The target was the DNA polymerase III subunit beta, with this sequence: MVNGQITFETESHFLSTRLISGEYPQYQTLFPKDYSHLASFKRDEVVGAIERVAVMSDDRTHLIKLHFEADMVQISANTPDVGRAQEEVSIGLEGETIDVAVNVRYLTDVLQRLGVDEVKLEMTGPLKPLIIKGIGDENYKYLLMPVQAK

The starting minibinder had this sequence: SFNGRATIKIYREGDAYIMKLYDADGKPHMEAFVPANSELAFEDLGILLAEHLKEARRRGARRVTVEIDLN

Co-folded model of the target and the binder:
Amino acid sequence: MVNGQITFETESHFLSTRLISGEYPQYQTLFPKDYSHLASFKRDEVVGAIERVAVMSDDRTHLIKLHFEADMVQISANTPDVGRAQEEVSIGLEGETIDVAVNVRYLTDVLQRLGVDEVKLEMTGPLKPLIIKGIGDENYKYLLMPVQAK
Amino acid sequence: SFNGRATIKIYREGDAYIMKLYDADGKPHMEAFVPANSELAFEDLGILLAEHLKEARRRGARRVTVEIDLN
């Protein structure tokens, strides 16, 4: 709402209508989002946590689980006859919470190949490809398939 | 630049299949990795190929060459 006509917005959209000579969609409405969830995080913090948790991953599947919430990701592994590990790392998340399972070796390799400090991870569903990009170098994309956890 | 064309290459490197999207100048823009010994390897490659084709189309490619070497 601009001009002092602001409506009673709770926290949500923003003042609906608007916003009027106010903010209006820019390039984002011209190029629809390709994702339902976007995680933004510091590469080295997540890689470090993944590597520590991966000690407990299955040495045949290399599976870890990622539970994304608005301000953190819980990274875990639980392998019979090996053990359990879990860490939480602060992140930003756009969209609702989501759980995915991934091969830790490929995820770590991709994250280490990115030449930047901060990462975007785009997701559309728990069994859809993960798209990984470096913030500031978003023209190159890495894709990984989630693992279907049993 | 893509200049209306793209190439997608799929090849084996060690224990993984690699998929990459190249523009007309041979510059890569997207890549993916699949464990070659996965029971779902070819299903996953199909899903990832669809994503590479979508990206090629977004970049303006009207002709896409797909080269596959499963060795």

Every structure and outcome here was predicted by computation, and none was measured.

The first step put arginine in place of the binder's Glu43 and tyrosine in place of its Glu51. The variant's predicted affinity rose above that of the start. Position 43 made no lasting contact either way. Glu51 had touched only the target's Leu143, whereas tyrosine also reached Pro129 and Ile131, so its ring probably covered this nonpolar patch better. Both substitutions were kept.

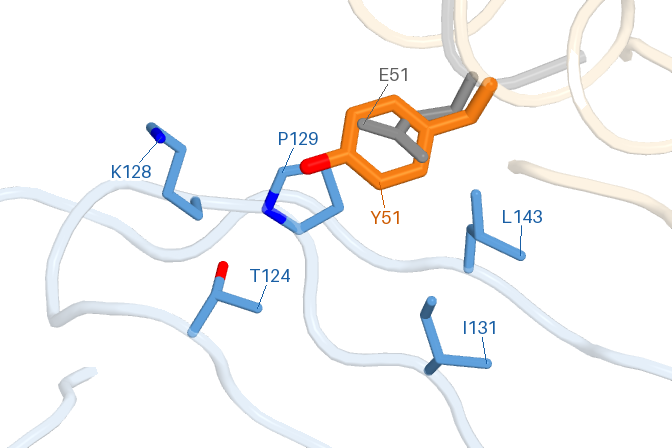
Tyrosine (orange) in place of Glu51 (gray), with target Pro129, Ile131 and Leu143 (blue). In every panel, a dashed line is a polar contact in that particular model; the text follows the consensus of the predictions, so the two can differ.

Next came leucine in place of Phe33 and isoleucine in place of Val34. Here's what they did to this binder: they lowered its predicted affinity. Phe33 had rested against the target's Val110, Arg113 and Tyr142, while leucine met only Tyr106, perhaps too little in exchange. Ile34 made no steady contact, though the binder's Ala16 gained one with target Tyr106.

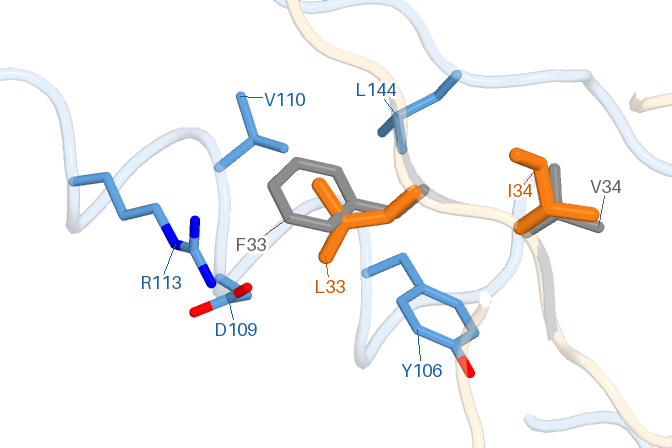
Leucine and isoleucine in place of Phe33 and Val34, overlaid near target Tyr106, Val110 and Arg113.

With lysine in place of Glu55 and leucine in place of Arg58, the variant was predicted to bind far less strongly. It could not be placed reliably on the target. Glu55 had formed a salt bridge with target Lys141, so reversing its charge plausibly turned attraction into repulsion.

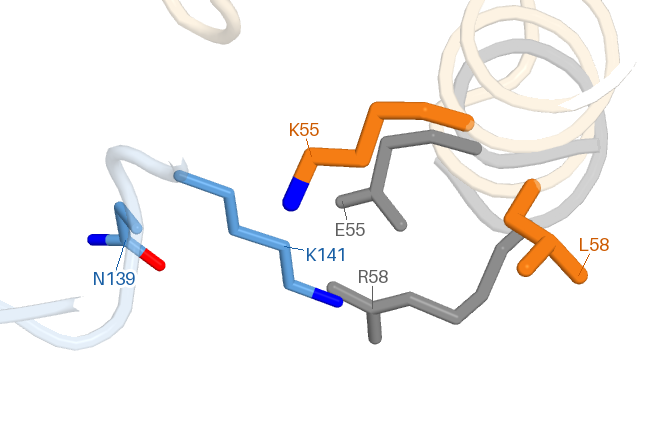
Lysine and leucine in place of Glu55 and Arg58, with target Asn139 and Lys141.

Step four put arginine in place of Asp15, aspartate in place of Glu31 and phenylalanine in place of Leu48. Modelled binding was much weaker. Aspartate, one carbon shorter than glutamate, kept the backbone hydrogen bonds to target Lys141 and Leu143 but lost the salt bridge to Arg113. The binder's neighbouring Ala32 and Phe33 also lost packing. Phe48 added target Leu144, and Arg15 held no contact.

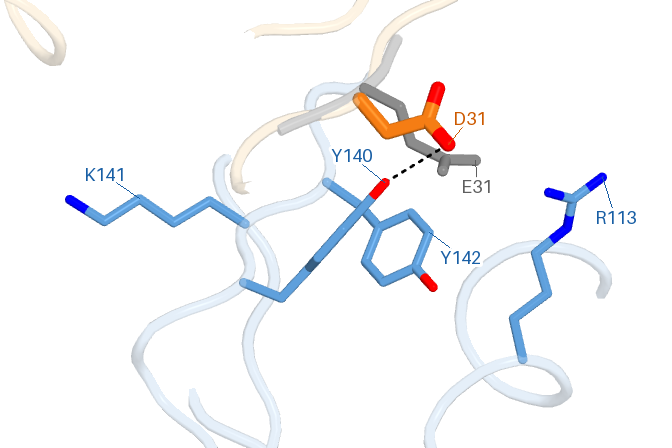
Aspartate in place of Glu31, with target Arg113, Tyr140 and Tyr142.

With methionine in place of Phe33 and lysine in place of Glu55, computed affinity sank far below that of the best design so far. Methionine, like leucine, touched only target Tyr106. Lys55 set a positive charge beside target Lys141, where the salt bridge had been, and the binder's Arg59 lost its hydrogen bond to the backbone of target Asn139.

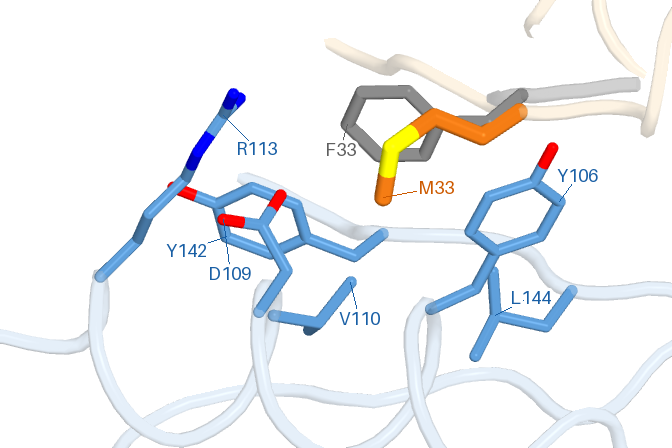
Methionine in place of Phe33, with target Tyr106, Val110, Arg113 and Tyr142.

Tyrosine in place of Glu31, together with arginine in place of Tyr51, sharply lowered predicted affinity. No trustworthy arrangement of the complex emerged. The pair removed both the acid facing target Arg113 and the ring covering target Pro129, Ile131 and Leu143, and either loss could have mattered.

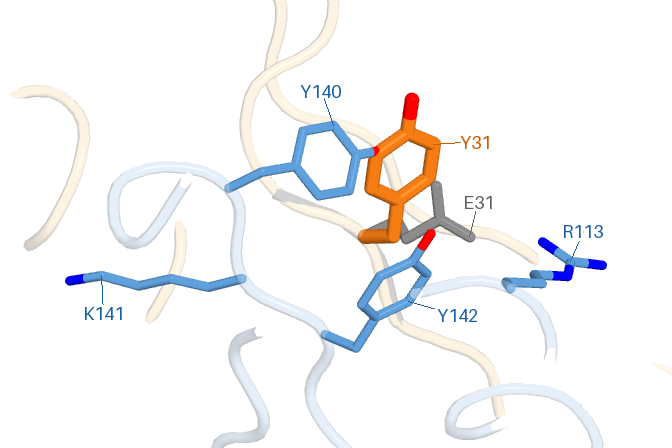
Tyrosine in place of Glu31, laid onto the earlier complex beside target Arg113 and Tyr140.

The variant with histidine in place of Asp15 and lysine in place of Leu48 was expected to bind much less strongly. Its position on the target was uncertain. Asp15 had only grazed target Tyr106, but Leu48 had nestled among the target's Pro129, Leu143 and Met145, where burying a charge would probably be costly.

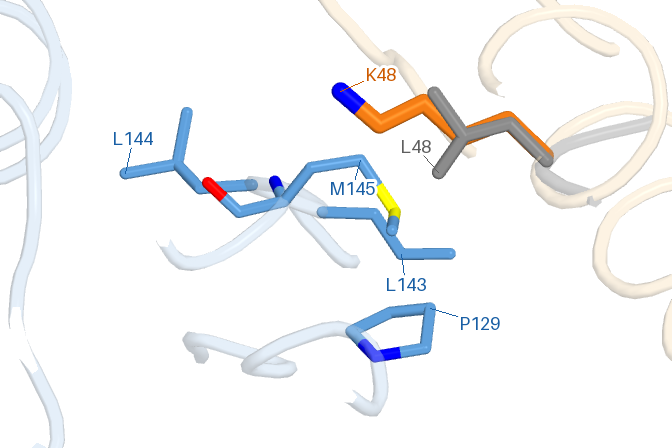
Lysine in place of Leu48, laid onto the earlier complex beside target Pro129, Leu143 and Met145.

Step eight put leucine in place of Pro28 and arginine in place of Lys54. Predicted binding was weaker. In the binder's loop, leucine leaned on target Tyr140 as proline had. Lys54 had formed a salt bridge with target Asp34, which arginine merely brushed, and the binder's Phe33 lost touch with target Val110.

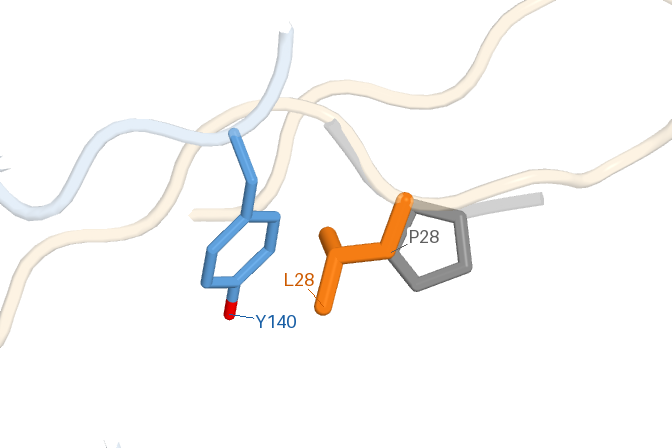
Leucine in place of Pro28, with target Tyr140.

Then came proline in place of Phe33, aspartate in place of Pro35 and glutamate in place of Arg58. Computed affinity rose above that of the best design so far. Pro33 lay against target Tyr106 and Leu144, the backbone of Asp35 hydrogen-bonded to that tyrosine, and the binder's Ala16 touched it too. Glu58 traded one like-charge neighbour, target Lys141, for another, Asp34. A closer fit around Tyr106 may have helped, but no substitution was tested alone. All three were carried forward.

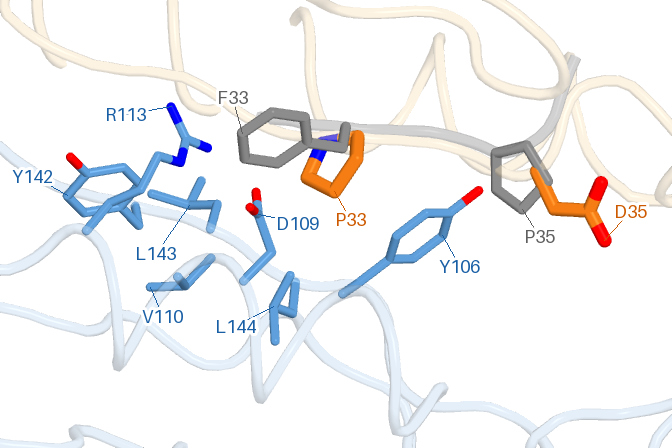
Proline and aspartate in place of Phe33 and Pro35, with target Tyr106 and Leu144.

Here's what arginine in place of Asp44 and methionine in place of Tyr51 did: they greatly lowered modelled affinity. The binder sat differently. Position 44 left target Met145 for Val55, Met56 and a salt bridge with Asp59, while Met51 left the nonpolar patch for the target's Glu51, Arg52 and Val55. These new contacts apparently did not make up for the old.

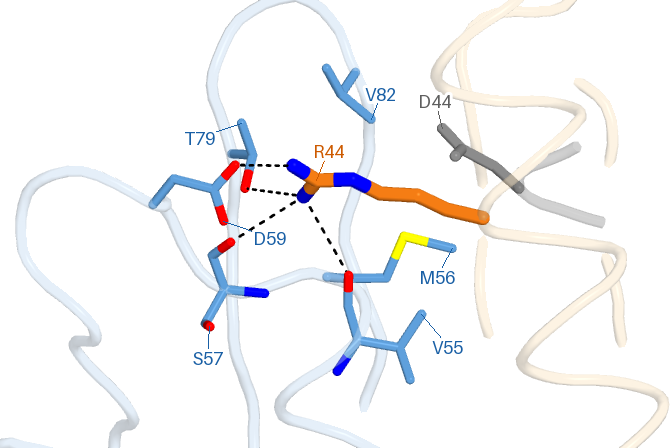
Arginine in place of Asp44, overlaid near target Val55, Met56, Asp59 and Thr79.

With alanine in place of Glu31, asparagine in place of Leu48 and phenylalanine in place of Lys54, the variant was predicted to bind less strongly. The salt bridges to target Arg113 and Asp34 disappeared, and polar Asn48 only skimmed the surface leucine had covered. The binder shifted, with Phe54 settling against target Phe31 and Lys33.

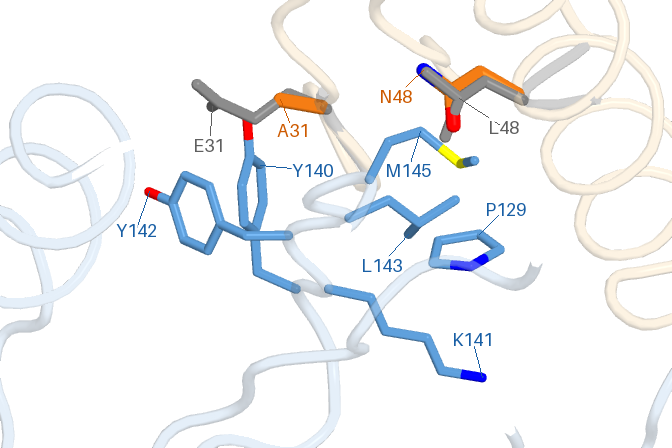
Alanine and asparagine in place of Glu31 and Leu48, overlaid near target Tyr140, Leu143 and Met145.

Step twelve put lysine in place of Leu48, serine in place of Tyr51 and leucine in place of Arg59. Computed binding was far weaker, with no dependable structure to inspect. The helix had given up two side chains covering target Pro129 and Leu143, a likely cause, along with the one that hydrogen-bonded to target Asn139.

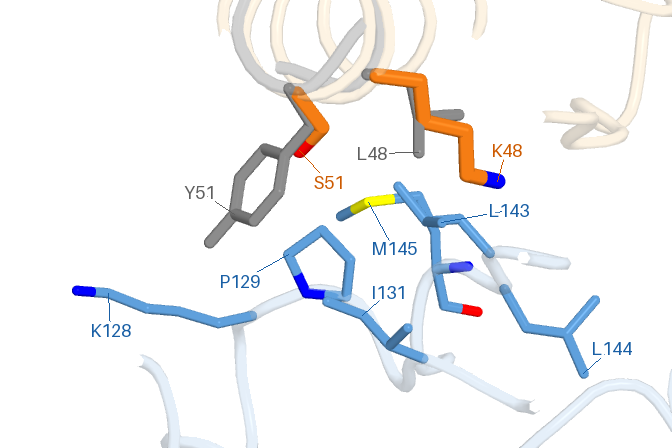
Lysine and serine in place of Leu48 and Tyr51, laid onto the earlier complex beside target Pro129, Ile131 and Leu143.

With leucine in place of Pro28 and asparagine in place of Asp44, predicted affinity stayed about level with the best design so far, which was retained. Leu28 still touched target Tyr140, and Asn44 still touched target Met145. This suggested that position 44 did not need its charge, and that Arg54 had been the likelier problem in step eight.

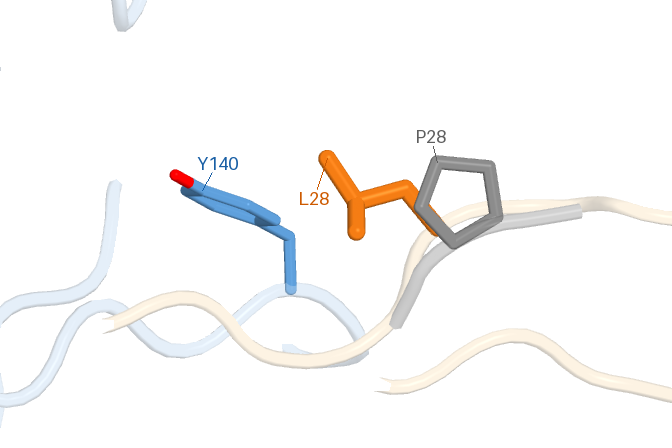
Leucine in place of Pro28, beside target Tyr140.

Isoleucine in place of Asp15, tyrosine in place of Pro33 and leucine in place of Asp35 steeply lowered expected affinity. Tyr33 and Leu35 both lay against target Tyr106, but the backbone hydrogen bond to it was gone, as was the contact with target Leu144. Ile15 found no steady partner. Bulk around Tyr106 seemed a poor replacement for fit.

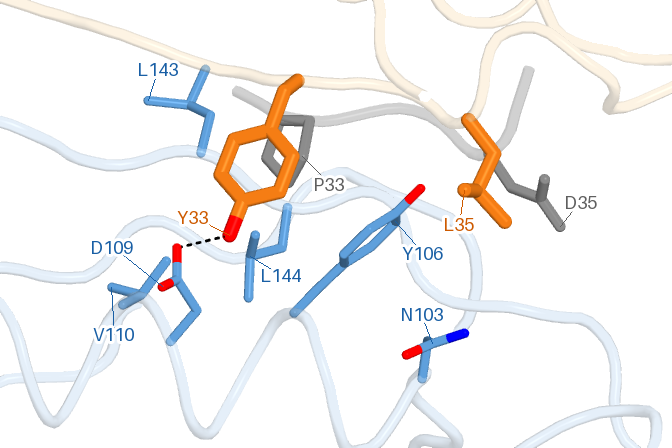
Tyrosine and leucine in place of Pro33 and Asp35, with target Tyr106 and Leu144.

The variant with lysine in place of both Asp44 and His52 was predicted to bind far less strongly. Neither lysine engaged the target, and the binder shifted, losing the packing of Pro33 on target Leu144 and Glu55 on target Lys141. Both positive residues tried at position 44 had now accompanied a displaced binder, though neither came alone.

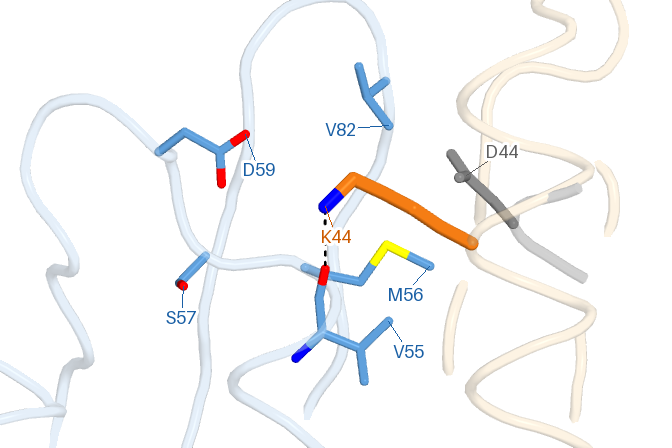
Lysine in place of Asp44, overlaid near target Val55, Met56 and Asp59.

Step sixteen put valine in place of Ala16 and threonine in place of Asp35. Modelled binding was about the same, and neither was kept. Valine preserved the packing against target Tyr106, and threonine supplied a hydrogen bond to it, so these modest side chains seemed to do equivalent work.

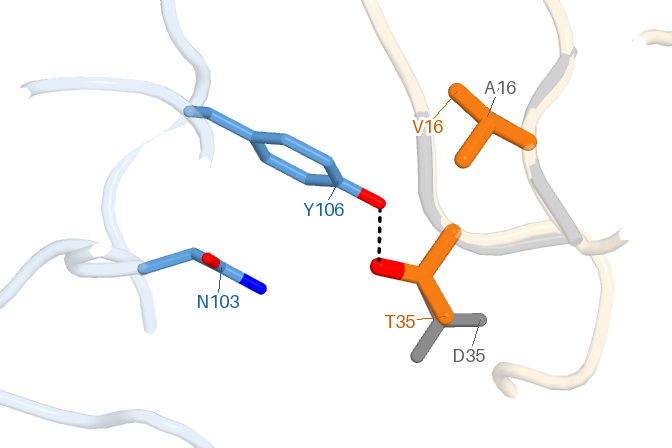
Valine and threonine in place of Ala16 and Asp35, overlaid near target Asn103 and Tyr106.

With tyrosine in place of Glu31 and phenylalanine in place of Leu48, computed affinity stayed roughly level, leaving the best design so far unchanged. Tyr31 kept the backbone pairing and replaced the salt bridge with hydrogen bonds to target Asp109 and Arg113, while also reaching Val110. Phe48 again added target Leu144. In hindsight, this pointed toward Asp31 in step four and Arg51 in step six as the harmful substitutions.

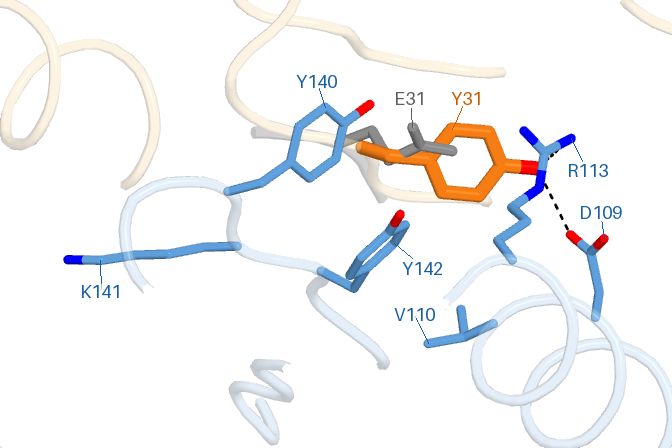
Tyrosine in place of Glu31, with target Asp109, Val110 and Arg113.

Next came glutamate in place of Met30, alanine in place of Glu31 and phenylalanine in place of Pro33. Together they greatly lowered predicted affinity. Glu30 gained a salt bridge to target Lys141, and Phe33 touched more of the target than proline had. However, Ala31 could not reach target Arg113, and Asp35 lost its hydrogen bond to target Tyr106. Placing a charge against the target's nonpolar Leu143 may also have hurt.

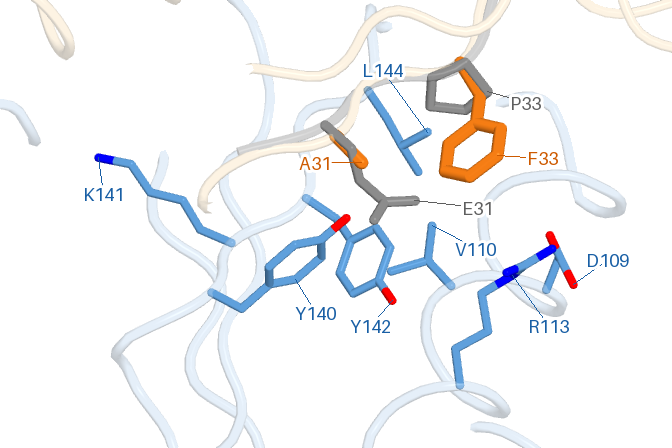
Alanine and phenylalanine in place of Glu31 and Pro33, overlaid near target Val110, Arg113 and Tyr142.

With phenylalanine in place of Pro33 and glutamate in place of Ile47, the variant was expected to bind less strongly. Phe33 again made broad contact, but the binder shifted. Glu47 gained a salt bridge with target Lys128 and lost isoleucine's contact with Met145, possibly trading useful nonpolar packing for a weaker charge pair.

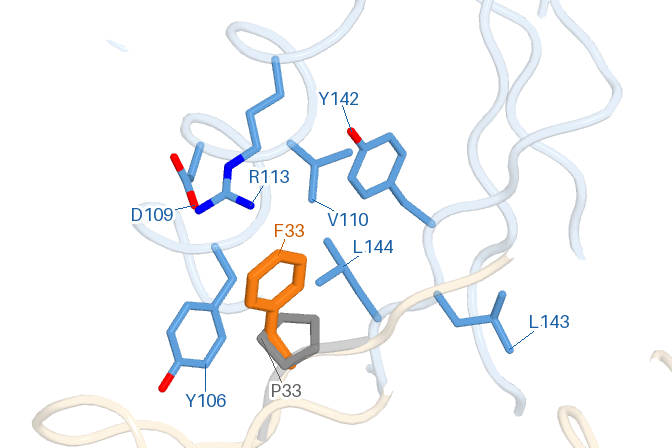
Phenylalanine in place of Pro33, overlaid near target Tyr106, Val110, Arg113 and Leu144.

The best design overall came from step nine, carrying Pro33, Asp35, Arg43, Tyr51 and Glu58. It had a confidently modelled interface and was predicted to bind far more strongly than the start.

Its sequence was: SFNGRATIKIYREGDAYIMKLYDADGKPHMEAPVDANSELAFRDLGILLAYHLKEARERGARRVTVEIDLN

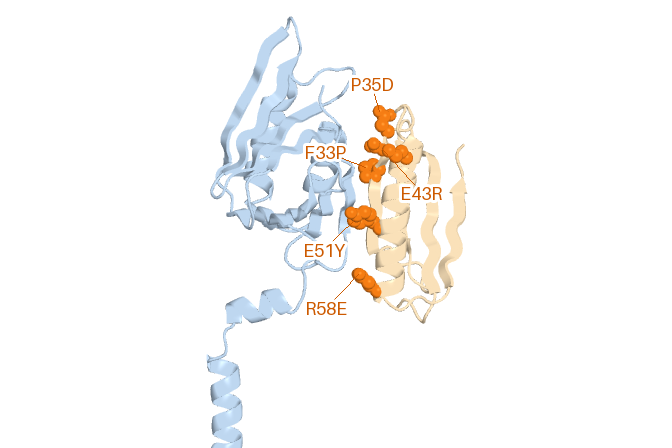
The whole final complex, with the target pale blue, the binder pale orange and side chains that differ from the start as orange spheres.

The predictions favored a binder strand whose positions 29 and 31 paired with the backbone of target Lys141 and Leu143. Position 31 did best with a side chain able to reach and bond with target Arg113, as glutamate and tyrosine could. Around target Tyr106, they favored proline at 33 combined with a small hydrogen-bonding residue at 35 and a small nonpolar one at 16.

On the binder's helix, they favored Ile47, leucine or phenylalanine at 48, and Tyr51 over the target's nonpolar Pro129, Ile131, Leu143 and Met145. Beyond that patch, the binder's Lys54, Glu55 and Arg59 met target Asp34, Lys141 and Asn139, respectively. Since substitutions always came in groups, each preference remained an inference. The predictions weighed against charged or small polar residues over the nonpolar patch, positive charge at 44 or 55, and short side chains at 31.